# A nanobody against HlyU, one round at a time

An isoleucine on a beta strand marked the site on our target, the transcriptional activator HlyU from a Candidatus Competibacteraceae bacterium. Like many strand residues, it offered both a nonpolar side chain and a backbone able to form hydrogen bonds.

The target sequence was: MAIGSLFKKFLGAGASTPPAAETVDYNGYQIQPQPKQQGGQFVTAGIIRKTIGEQLKEQTFIRADTHTSFDDACAHSVRKAQQIIDEQGDRLFEH

The starting nanobody was: QVQLVESGGGLVQAGGSLTLSCVASGRTSSLQAMGWFRQAPGKEREFVAAIILSIGFTNYADSVKGRFTISRDDAKNTVYLQMNSLKPEETAVYYCAADVEAEFFFKEGAYQYWGQGTQVTVSS

A model of the two together, with the target as the first chain:
Amino acid sequence: MAIGSLFKKFLGAGASTPPAAETVDYNGYQIQPQPKQQGGQFVTAGIIRKTIGEQLKEQTFIRADTHTSFDDACAHSVRKAQQIIDEQGDRLFEH
Amino acid sequence: QVQLVESGGGLVQAGGSLTLSCVASGRTSSLQAMGWFRQAPGKEREFVAAIILSIGFTNYADSVKGRFTISRDDAKNTVYLQMNSLKPEETAVYYCAADVEAEFFFKEGAYQYWGQGTQVTVSS
């Protein structure tokens, strides 16, 4: 499995996919930063998840913030997600 | 405080092209997102395309990617939807929408301001 083995090595060597440490638990919500690339910039974005009842709810968000560093965009995405959760709670999922 | 007026709808043959325009007026400086939605007869209104005005970031429904392009002219407070390779199932009323926040700019419920809509009919 030459292709699969090389792919796993890249992921294990710090490929740009989000590791488990990028998913942030916050007040019962799971935040996955997912900055979107636009030219040489990254736009603040991510996914907020929570299991409500027995259903997993998901909401993608985006902000009009750009960053030159992926790591900075991830950090800002987490902070903005936390702000959305604080302001809206479960209503962020449209119910 | 914001009014949206769509134009450019009409009848077009399948495979053809059409450009829609949406002109915003009023207190437009507070707008952060504008987009297009459409509603076919007997169906729910669905997302087509949107743009975050401050940074020009765009998003498209999967069904229109590669065929539709949203763009803007800030000097005219106008957003355009270029529609190419139109299909008969894209016959619908197309609505322009705008909001002062961009957080959920692909969601119908996120938009405070709506136009009256413009009919697009794609004949087979």
């Amino acid at each position: 499995m030459a292709i699969g083995s090389l792919f796993k090595k890249f992921l294990g060597a710090g490929a740009s996919t989000p590791p488990a440490a990028e998913t942030v638990d916050y007040n019962g919500y799971q935040i996955q930063p997912q900055p979107k690339q636009q030219g040489g910039q990254f736009v603040t974005a991510g996914i907020i998840r929570k299991t409500i009842g027995e259903q997993l709810k998901e909401q993608t968000f985006i902000r009009a913030d750009t960053h030159t560093s992926f790591d900075d965009a991830c950090a800002h995405s987490v902070r903005k997600a936390q702000q959305i959760i604080d302001e809206q709670g479960d209503r962020l999922f449209e119910h | 405080q914001v009014q949206l007026v769509e134009s450019g709808g009409g009848l077009v043959q399948a495979g053809g092209s059409l450009t829609l325009s949406c002109v915003a007026s009023g207190r437009t400086s507070s707008l952060q997102a504008m987009g297009w939605f459409r509603q076919a007869p007997g169906k729910e209104r669905e997302f087509v395309a949107a743009i975050i005005l401050s940074i020009g970031f765009t998003n498209y429904a999967d069904s229109v990617k590669g065929r539709f392009t949203i763009s803007r002219d800030d000097a005219k407070n106008t957003v355009y939807l270029q529609m190419n390779s139109l299909k008969p199932e894209e016959t619908a009323v197309y609505y322009c929408a705008a909001d002062v926040e961009a957080e959920f700019f692909f969601k119908e419920g996120a938009y405070q301001y709506w136009g009256q809509g413009t009919q697009v009919t794609v004949s087979s």

All structures and binding effects here were predicted by a model, so experiments might show otherwise. Each round made one or two swaps in the template, meaning the best design so far. Numbering ran sequentially along each chain, with no antibody scheme.

## Round 1: F105I

We began with F105I in the binder's third recognition loop, CDR3, and predicted affinity increased. The starting nanobody could not be placed reliably on the target, but this variant could, with I105 resting against target I62. Perhaps the smaller side chain fitted where a ring was awkward. This became the template.

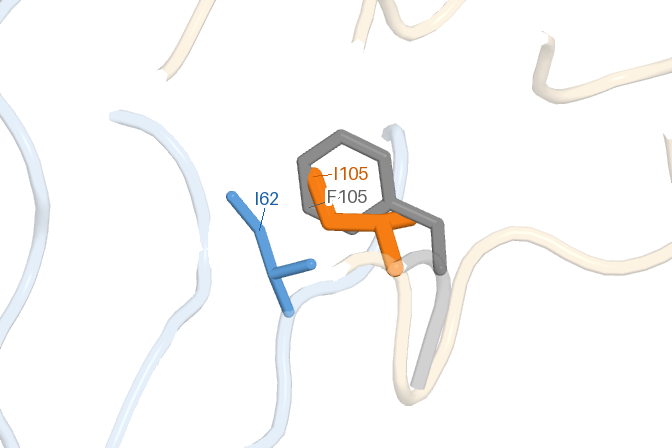
F105I beside target I62, with the old side chain in gray, the new one in orange and the target in blue. Each close-up shows one of several predicted models, with close polar atoms joined by dashes; the text follows the consensus of the predictions, so the two can differ.

## Round 2: E103L/F106G

With E103L/F106G, the design scored about level with the template, which stayed. Binder E103 had made a backbone-to-backbone hydrogen bond with target I62, packed against R63 and I84, and formed a salt bridge with R63. Leucine kept everything except the salt bridge, while glycine gave up F106's contact with target T60. Neither lost contact appeared essential, although the swaps could have offset each other.

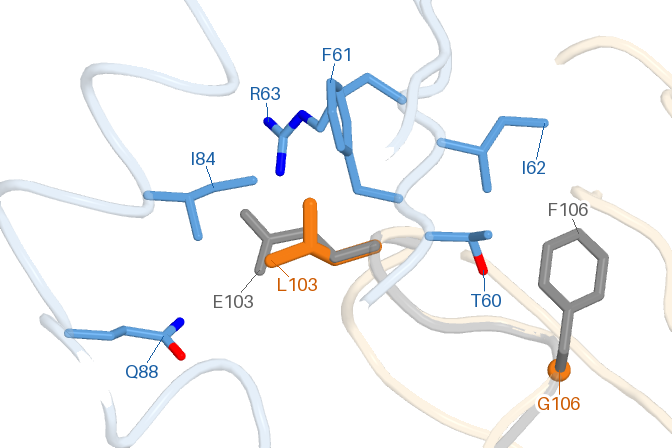
E103L/F106G with target T60, I62, R63 and I84.

## Round 3: F57L/F104S

F57L/F104S made the modelled interaction much weaker. In the binder's CDR2, F57 had lain against target K36, Q38 and I62, while F104 in CDR3 had nestled among target Q59, F61, I84 and H95. Without the two rings, no dependable pose emerged. Lost packing was a plausible cause, but the blame could not be divided.

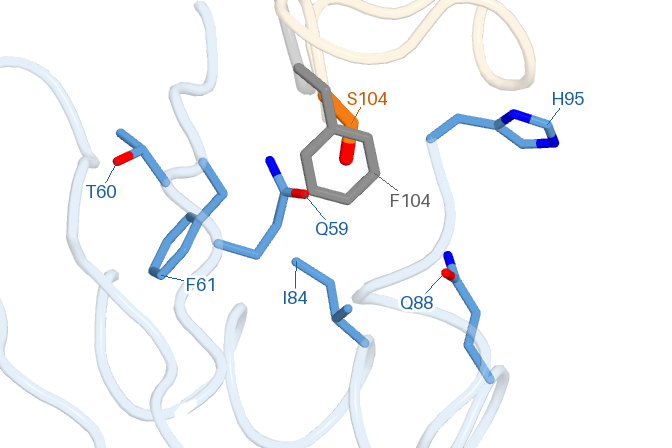
F104S among target Q59, F61, I84 and H95.

## Round 4: I105D

Next came I105D, and the predicted effect was negative. Isoleucine had covered target I62, whereas the aspartate variant had no reliable placement. Pulling a charged group out of water is costly, and a nonpolar neighbour probably offered little in return.

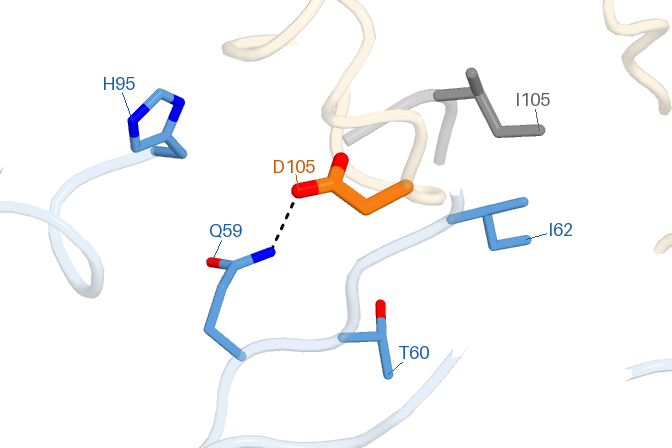
I105D near target Q59, T60, I62 and H95.

## Round 5: I52S

I52S, in CDR2, scored far below the template. Binder I52 had packed against target I62 and A64, and with serine the pose became uncertain. A small polar side chain presumably could not cover that hydrophobic patch.

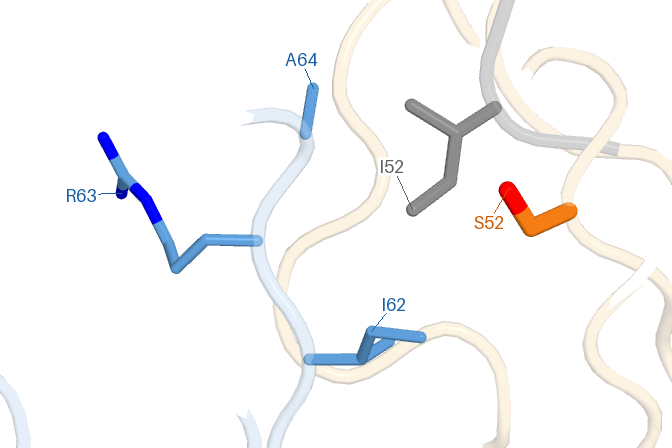
I52S beside target I62, R63 and A64.

## Round 6: S54Y/F104Y

The S54Y/F104Y variant was expected to be a weaker binder. Binder S54 had only grazed target A64, while F104 had occupied the patch around target F61 and I84. One swap added a ring and the other a hydroxyl, and with no trustworthy pose, either could have been responsible.

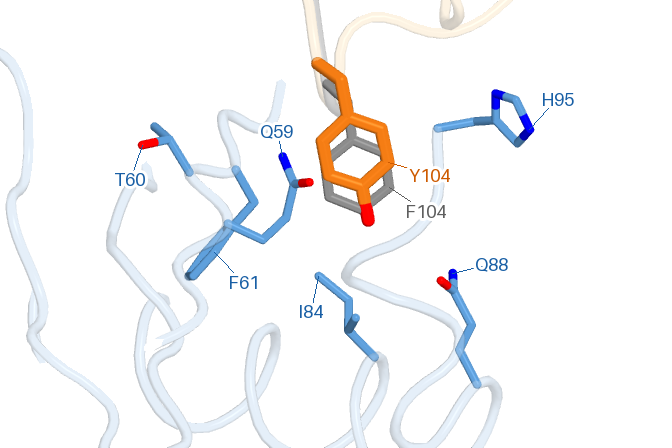
F104Y among target Q59, F61, I84 and H95.

## Round 7: F104H/F106H

For F104H/F106H, predicted affinity decreased sharply. The binder's phenylalanines had met the target's F61 and I84 patch and its T60, respectively, and the variant found no clear placement. Histidine keeps a flat ring but is much more polar, so ring shape alone seemed insufficient at one or both positions.

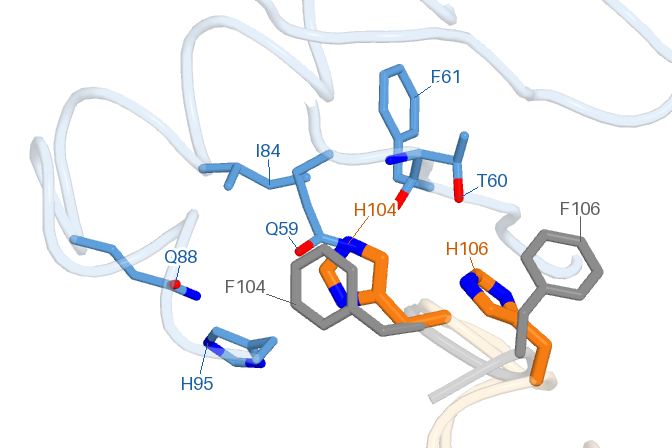
F104H/F106H with target Q59, T60, F61 and I84.

## Round 8: I52R

Back in CDR2, I52R had a strongly negative predicted effect. The packing against target I62 and A64 again gave way to an uncertain pose. Both small serine and long, charged arginine had now fared badly, suggesting that this position needed a nonpolar side chain of moderate size.

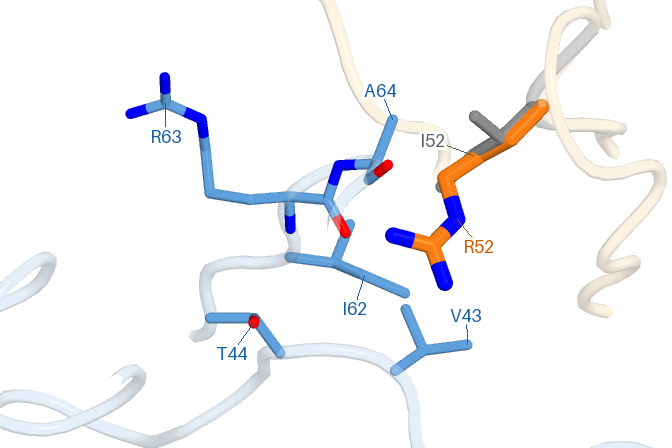
I52R laid onto the earlier design's pose, near target V43, I62 and A64.

## Round 9: F57Y/E101K

With F57Y/E101K, the modelled interaction got stronger. Binder Y57 kept the ring's contacts with target K36, Q38 and I62, and its backbone gained a hydrogen bond to Q38. In CDR3, E101 had lacked a steady partner, whereas K101 just reached target E87. Binder E103 also gained a hydrogen bond to target Q88 and stopped packing against R63.

A positive charge plausibly suited the neighbourhood of E87, but neither swap was tested alone. Both were carried into the template.

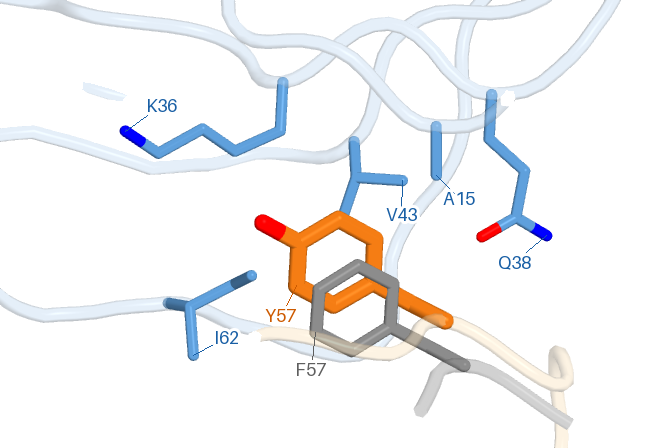
F57Y with target K36, Q38, V43 and I62.

## Round 10: A102K/F104L

A102K/F104L scored far below the new template. Binder A102 had lightly touched target I62 and R63, and F104 had covered the F61 and I84 patch. The variant could not be placed with confidence. Lysine might have crowded or repelled target R63, though this round could not separate that from losing the ring.

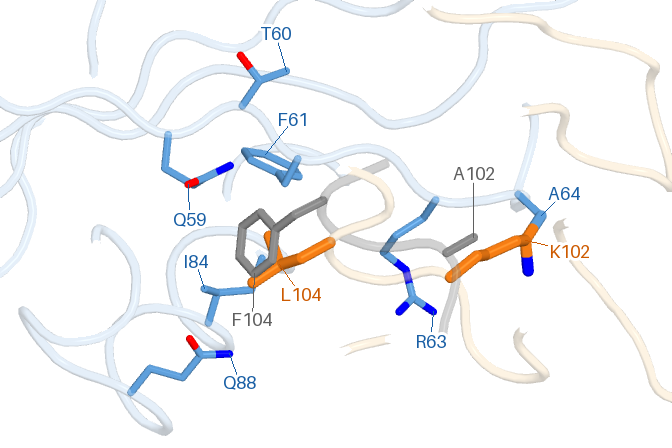
A102K/F104L near target F61, R63, A64 and I84.

## Round 11: Y57N/G109S

After Y57N/G109S, predicted affinity decreased. Binder N57 hydrogen-bonded to target Q38 but lost the ring's packing against K36, Q38 and I62. Binder S109 bonded to the backbone of target H95, which glycine had only brushed. Other hydrogen bonds came and went, and binder F104 and K107 lost some packing. The new polar contacts apparently did not repay the losses.

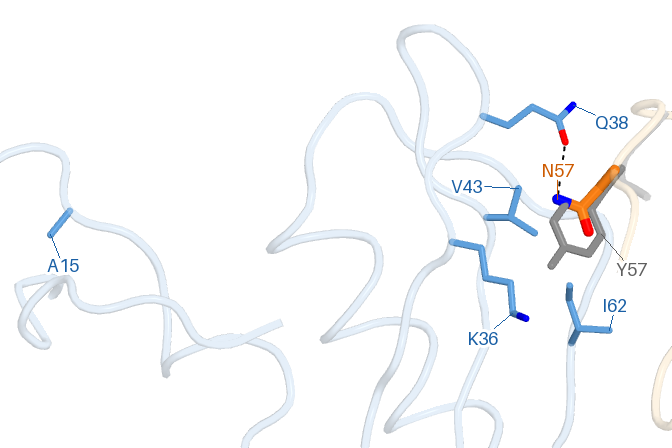
Y57N with target K36, Q38, V43 and I62.

## Round 12: A102P

A102P, in CDR3, weakened the modelled interaction. Alanine had skimmed target I62 and R63, and proline reached only I62. Next door, binder E103 traded its hydrogen bond with target Q88 for packing against R63. Proline may have constrained the loop, though these small contact changes explained little.

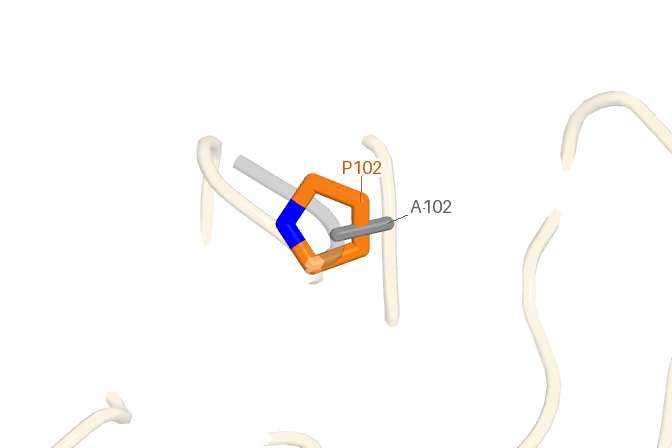
A102P, with no target residue close enough to be drawn.

## Round 13: I105Q

For I105Q, the predicted effect was positive. Where isoleucine had packed against target I62, glutamine hydrogen-bonded to its backbone. Binder K107 gained bonds to the backbones of target L92 and E94, and binder E103 regained packing against R63. In exchange, the bonds from binder Y57 to target Q38 and from binder E103 to target Q88 disappeared, as did F104's contact with target H95.

A flexible, neutral amide can donate a hydrogen bond, which the side chains of phenylalanine, isoleucine and aspartate cannot, and this may have been its advantage. Q105 joined the template.

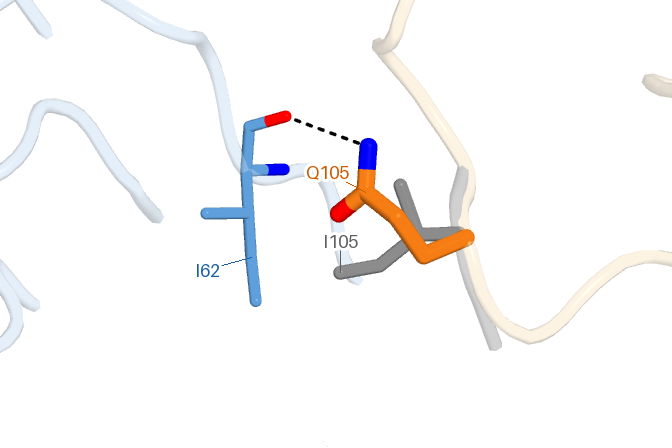
I105Q beside target I62.

## Round 14: F104Y

F104Y alone was expected to give a much weaker binder. The pose shifted, and the ring left target Q59, F61 and I84 for I62, R63 and A64. Despite new hydrogen bonds elsewhere, binder E103 lost its backbone pairing with target I62, and binder I52 came off A64. The template's salt bridge from binder K101 to target E87 broke too. The original patch seemed unable to accommodate the added hydroxyl.

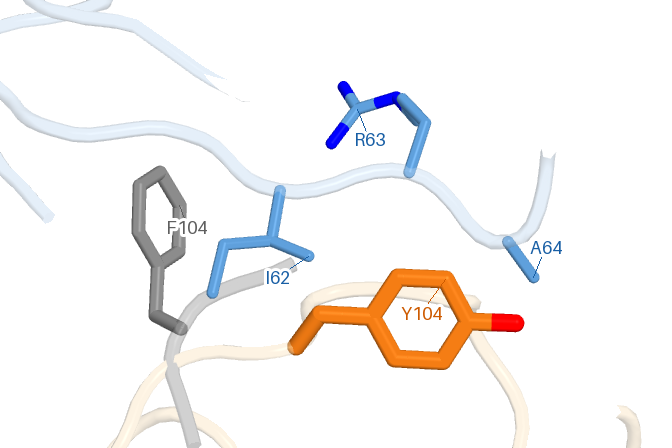
F104Y with target I62, R63 and A64, the old binder laid onto the new pose.

## Round 15: E103Y

With E103Y, predicted affinity decreased greatly. Tyrosine retained the backbone bond to target I62 and the packing against R63 and I84, losing the salt bridge to R63. Yet leucine had lost that same bridge in round 2, in a pair with no net cost, so the contacts did not explain the drop. The ring's bulk was one possibility.

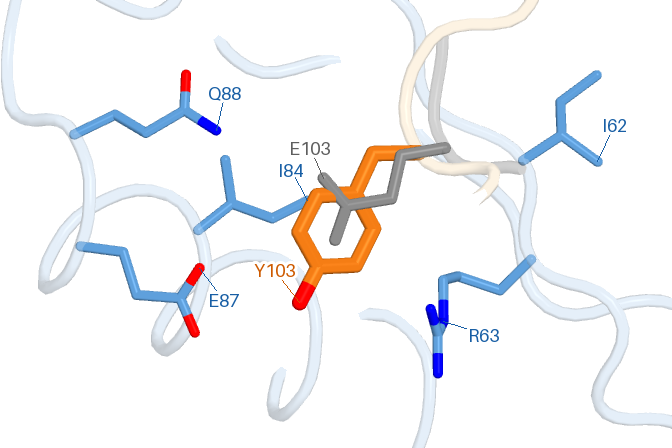
E103Y among target I62, R63, I84 and E87.

## Round 16: F104L

F104L left predicted affinity essentially unchanged, and the template was kept. Leucine held on to target F61 and I84 but not Q59. Binder K107 moved its hydrogen bonds to target Q88 and R91, and binder E103 came near the like charge of target E87.

Position 104 thus seemed to need hydrophobicity more than aromaticity. That also cast suspicion on A102K in round 10, although the template had since changed.

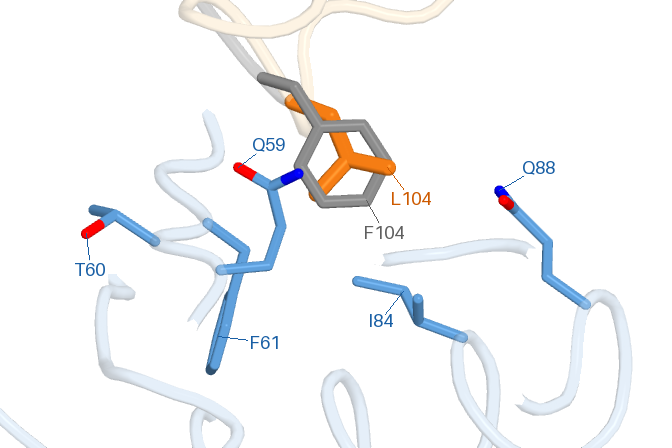
F104L among target Q59, F61 and I84.

## Round 17: A102P/F104Y

Together, A102P/F104Y scored far below the template. Proline made only glancing contacts, as alanine had, while Y104 left the target's F61 and I84 patch to pack and hydrogen-bond with Q88. Binder K101 lost its salt bridge to target E87, and binder Q105 its bond to I62. A partner for the hydroxyl apparently did not compensate.

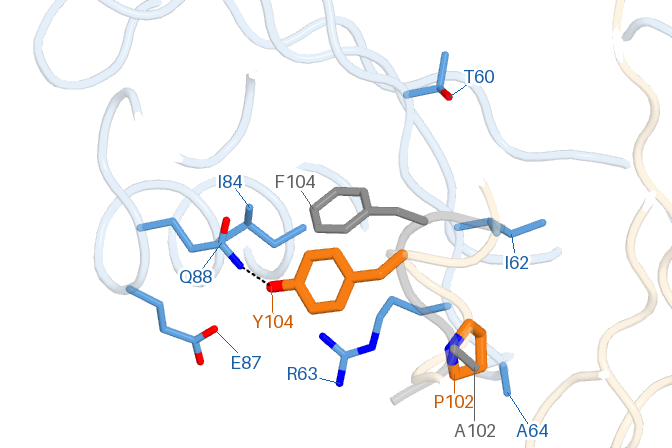
A102P/F104Y with target I62, R63, E87 and Q88.

## Round 18: N59F

N59F, in the binder's CDR2, made the modelled interaction far weaker. Phenylalanine packed against target I62, which asparagine had scarcely reached. Meanwhile, binder E103 lost its backbone bond to target I62 and its salt bridge to R63, and approached the negative E87, which no longer paired with binder K101. The local gain seemed to come at the expense of CDR3.

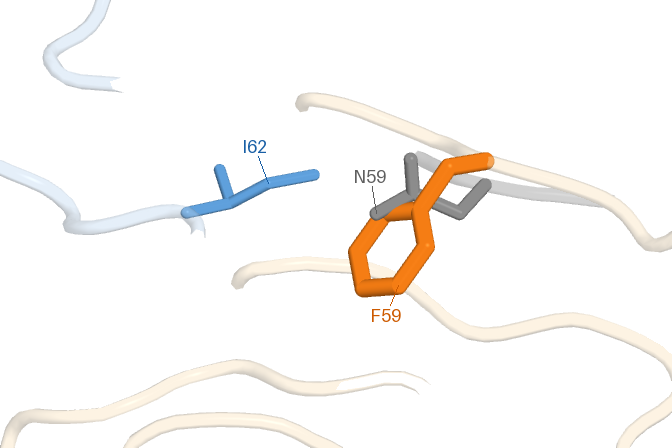
N59F beside target I62.

## Round 19: E103Y/F104Y

The predicted effect of E103Y/F104Y was strongly negative. In a shifted pose, binder Y103 gave up the strand pairing and lay against target H95, while Y104 moved onto target I62, R63 and A64. Binder Q105 and K107 found new hydrogen bonds, but K101's salt bridge and I52's contact with target A64 were gone. The ring's move echoed round 14, again suggesting a poor fit for tyrosine.

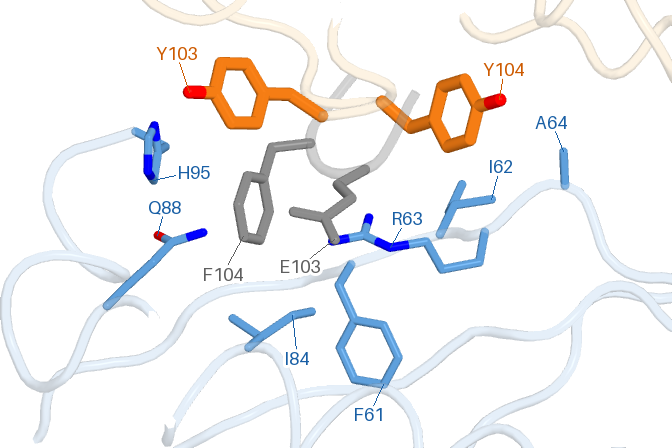
E103Y/F104Y with target I62, R63, A64 and H95.

## What the target wanted

The best design came from round 13 and carried F57Y/E101K/F105Q relative to the start. Its predicted affinity was far higher than the starting nanobody's, with moderate confidence in the modelled interface.

Its sequence was: QVQLVESGGGLVQAGGSLTLSCVASGRTSSLQAMGWFRQAPGKEREFVAAIILSIGYTNYADSVKGRFTISRDDAKNTVYLQMNSLKPEETAVYYCAADVKAEFQFKEGAYQYWGQGTQVTVSS

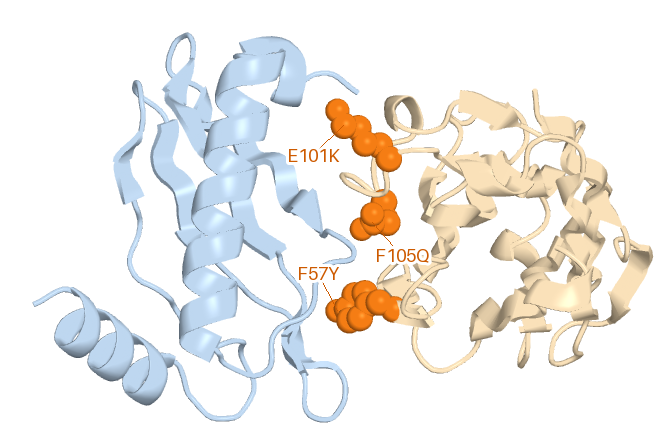
The whole final complex, with the target in pale blue, the binder in pale orange and side chains that differ from the start as orange spheres.

The predictions favored a binder that used both the backbone and the side chain of target I62. CDR3 engaged the backbone through the main chain of E103 and a neutral amide at 105, while phenylalanine or leucine at 104 covered target F61 and I84. Around them, binder E103 and K101 formed salt bridges with target R63 and E87, though neither bridge was shown to be essential, and binder K107 bonded to the backbones of target L92 and E94.

CDR2 supplied packing, with a hydrophobic I52 against target I62 and A64 and an aromatic ring at 57 across target K36, Q38 and I62. Binder I55, never varied, covered target V43, A64 and T66.

On the binder, the predictions disfavored serine or arginine at 52, phenylalanine at 59, proline and possibly lysine at 102, tyrosine at 103 or 104, and aspartate at 105. Serine and histidine at 104 also fared badly, though only in paired swaps. Overall, they favored keeping the nonpolar patches covered and the backbone pairing with target I62 intact.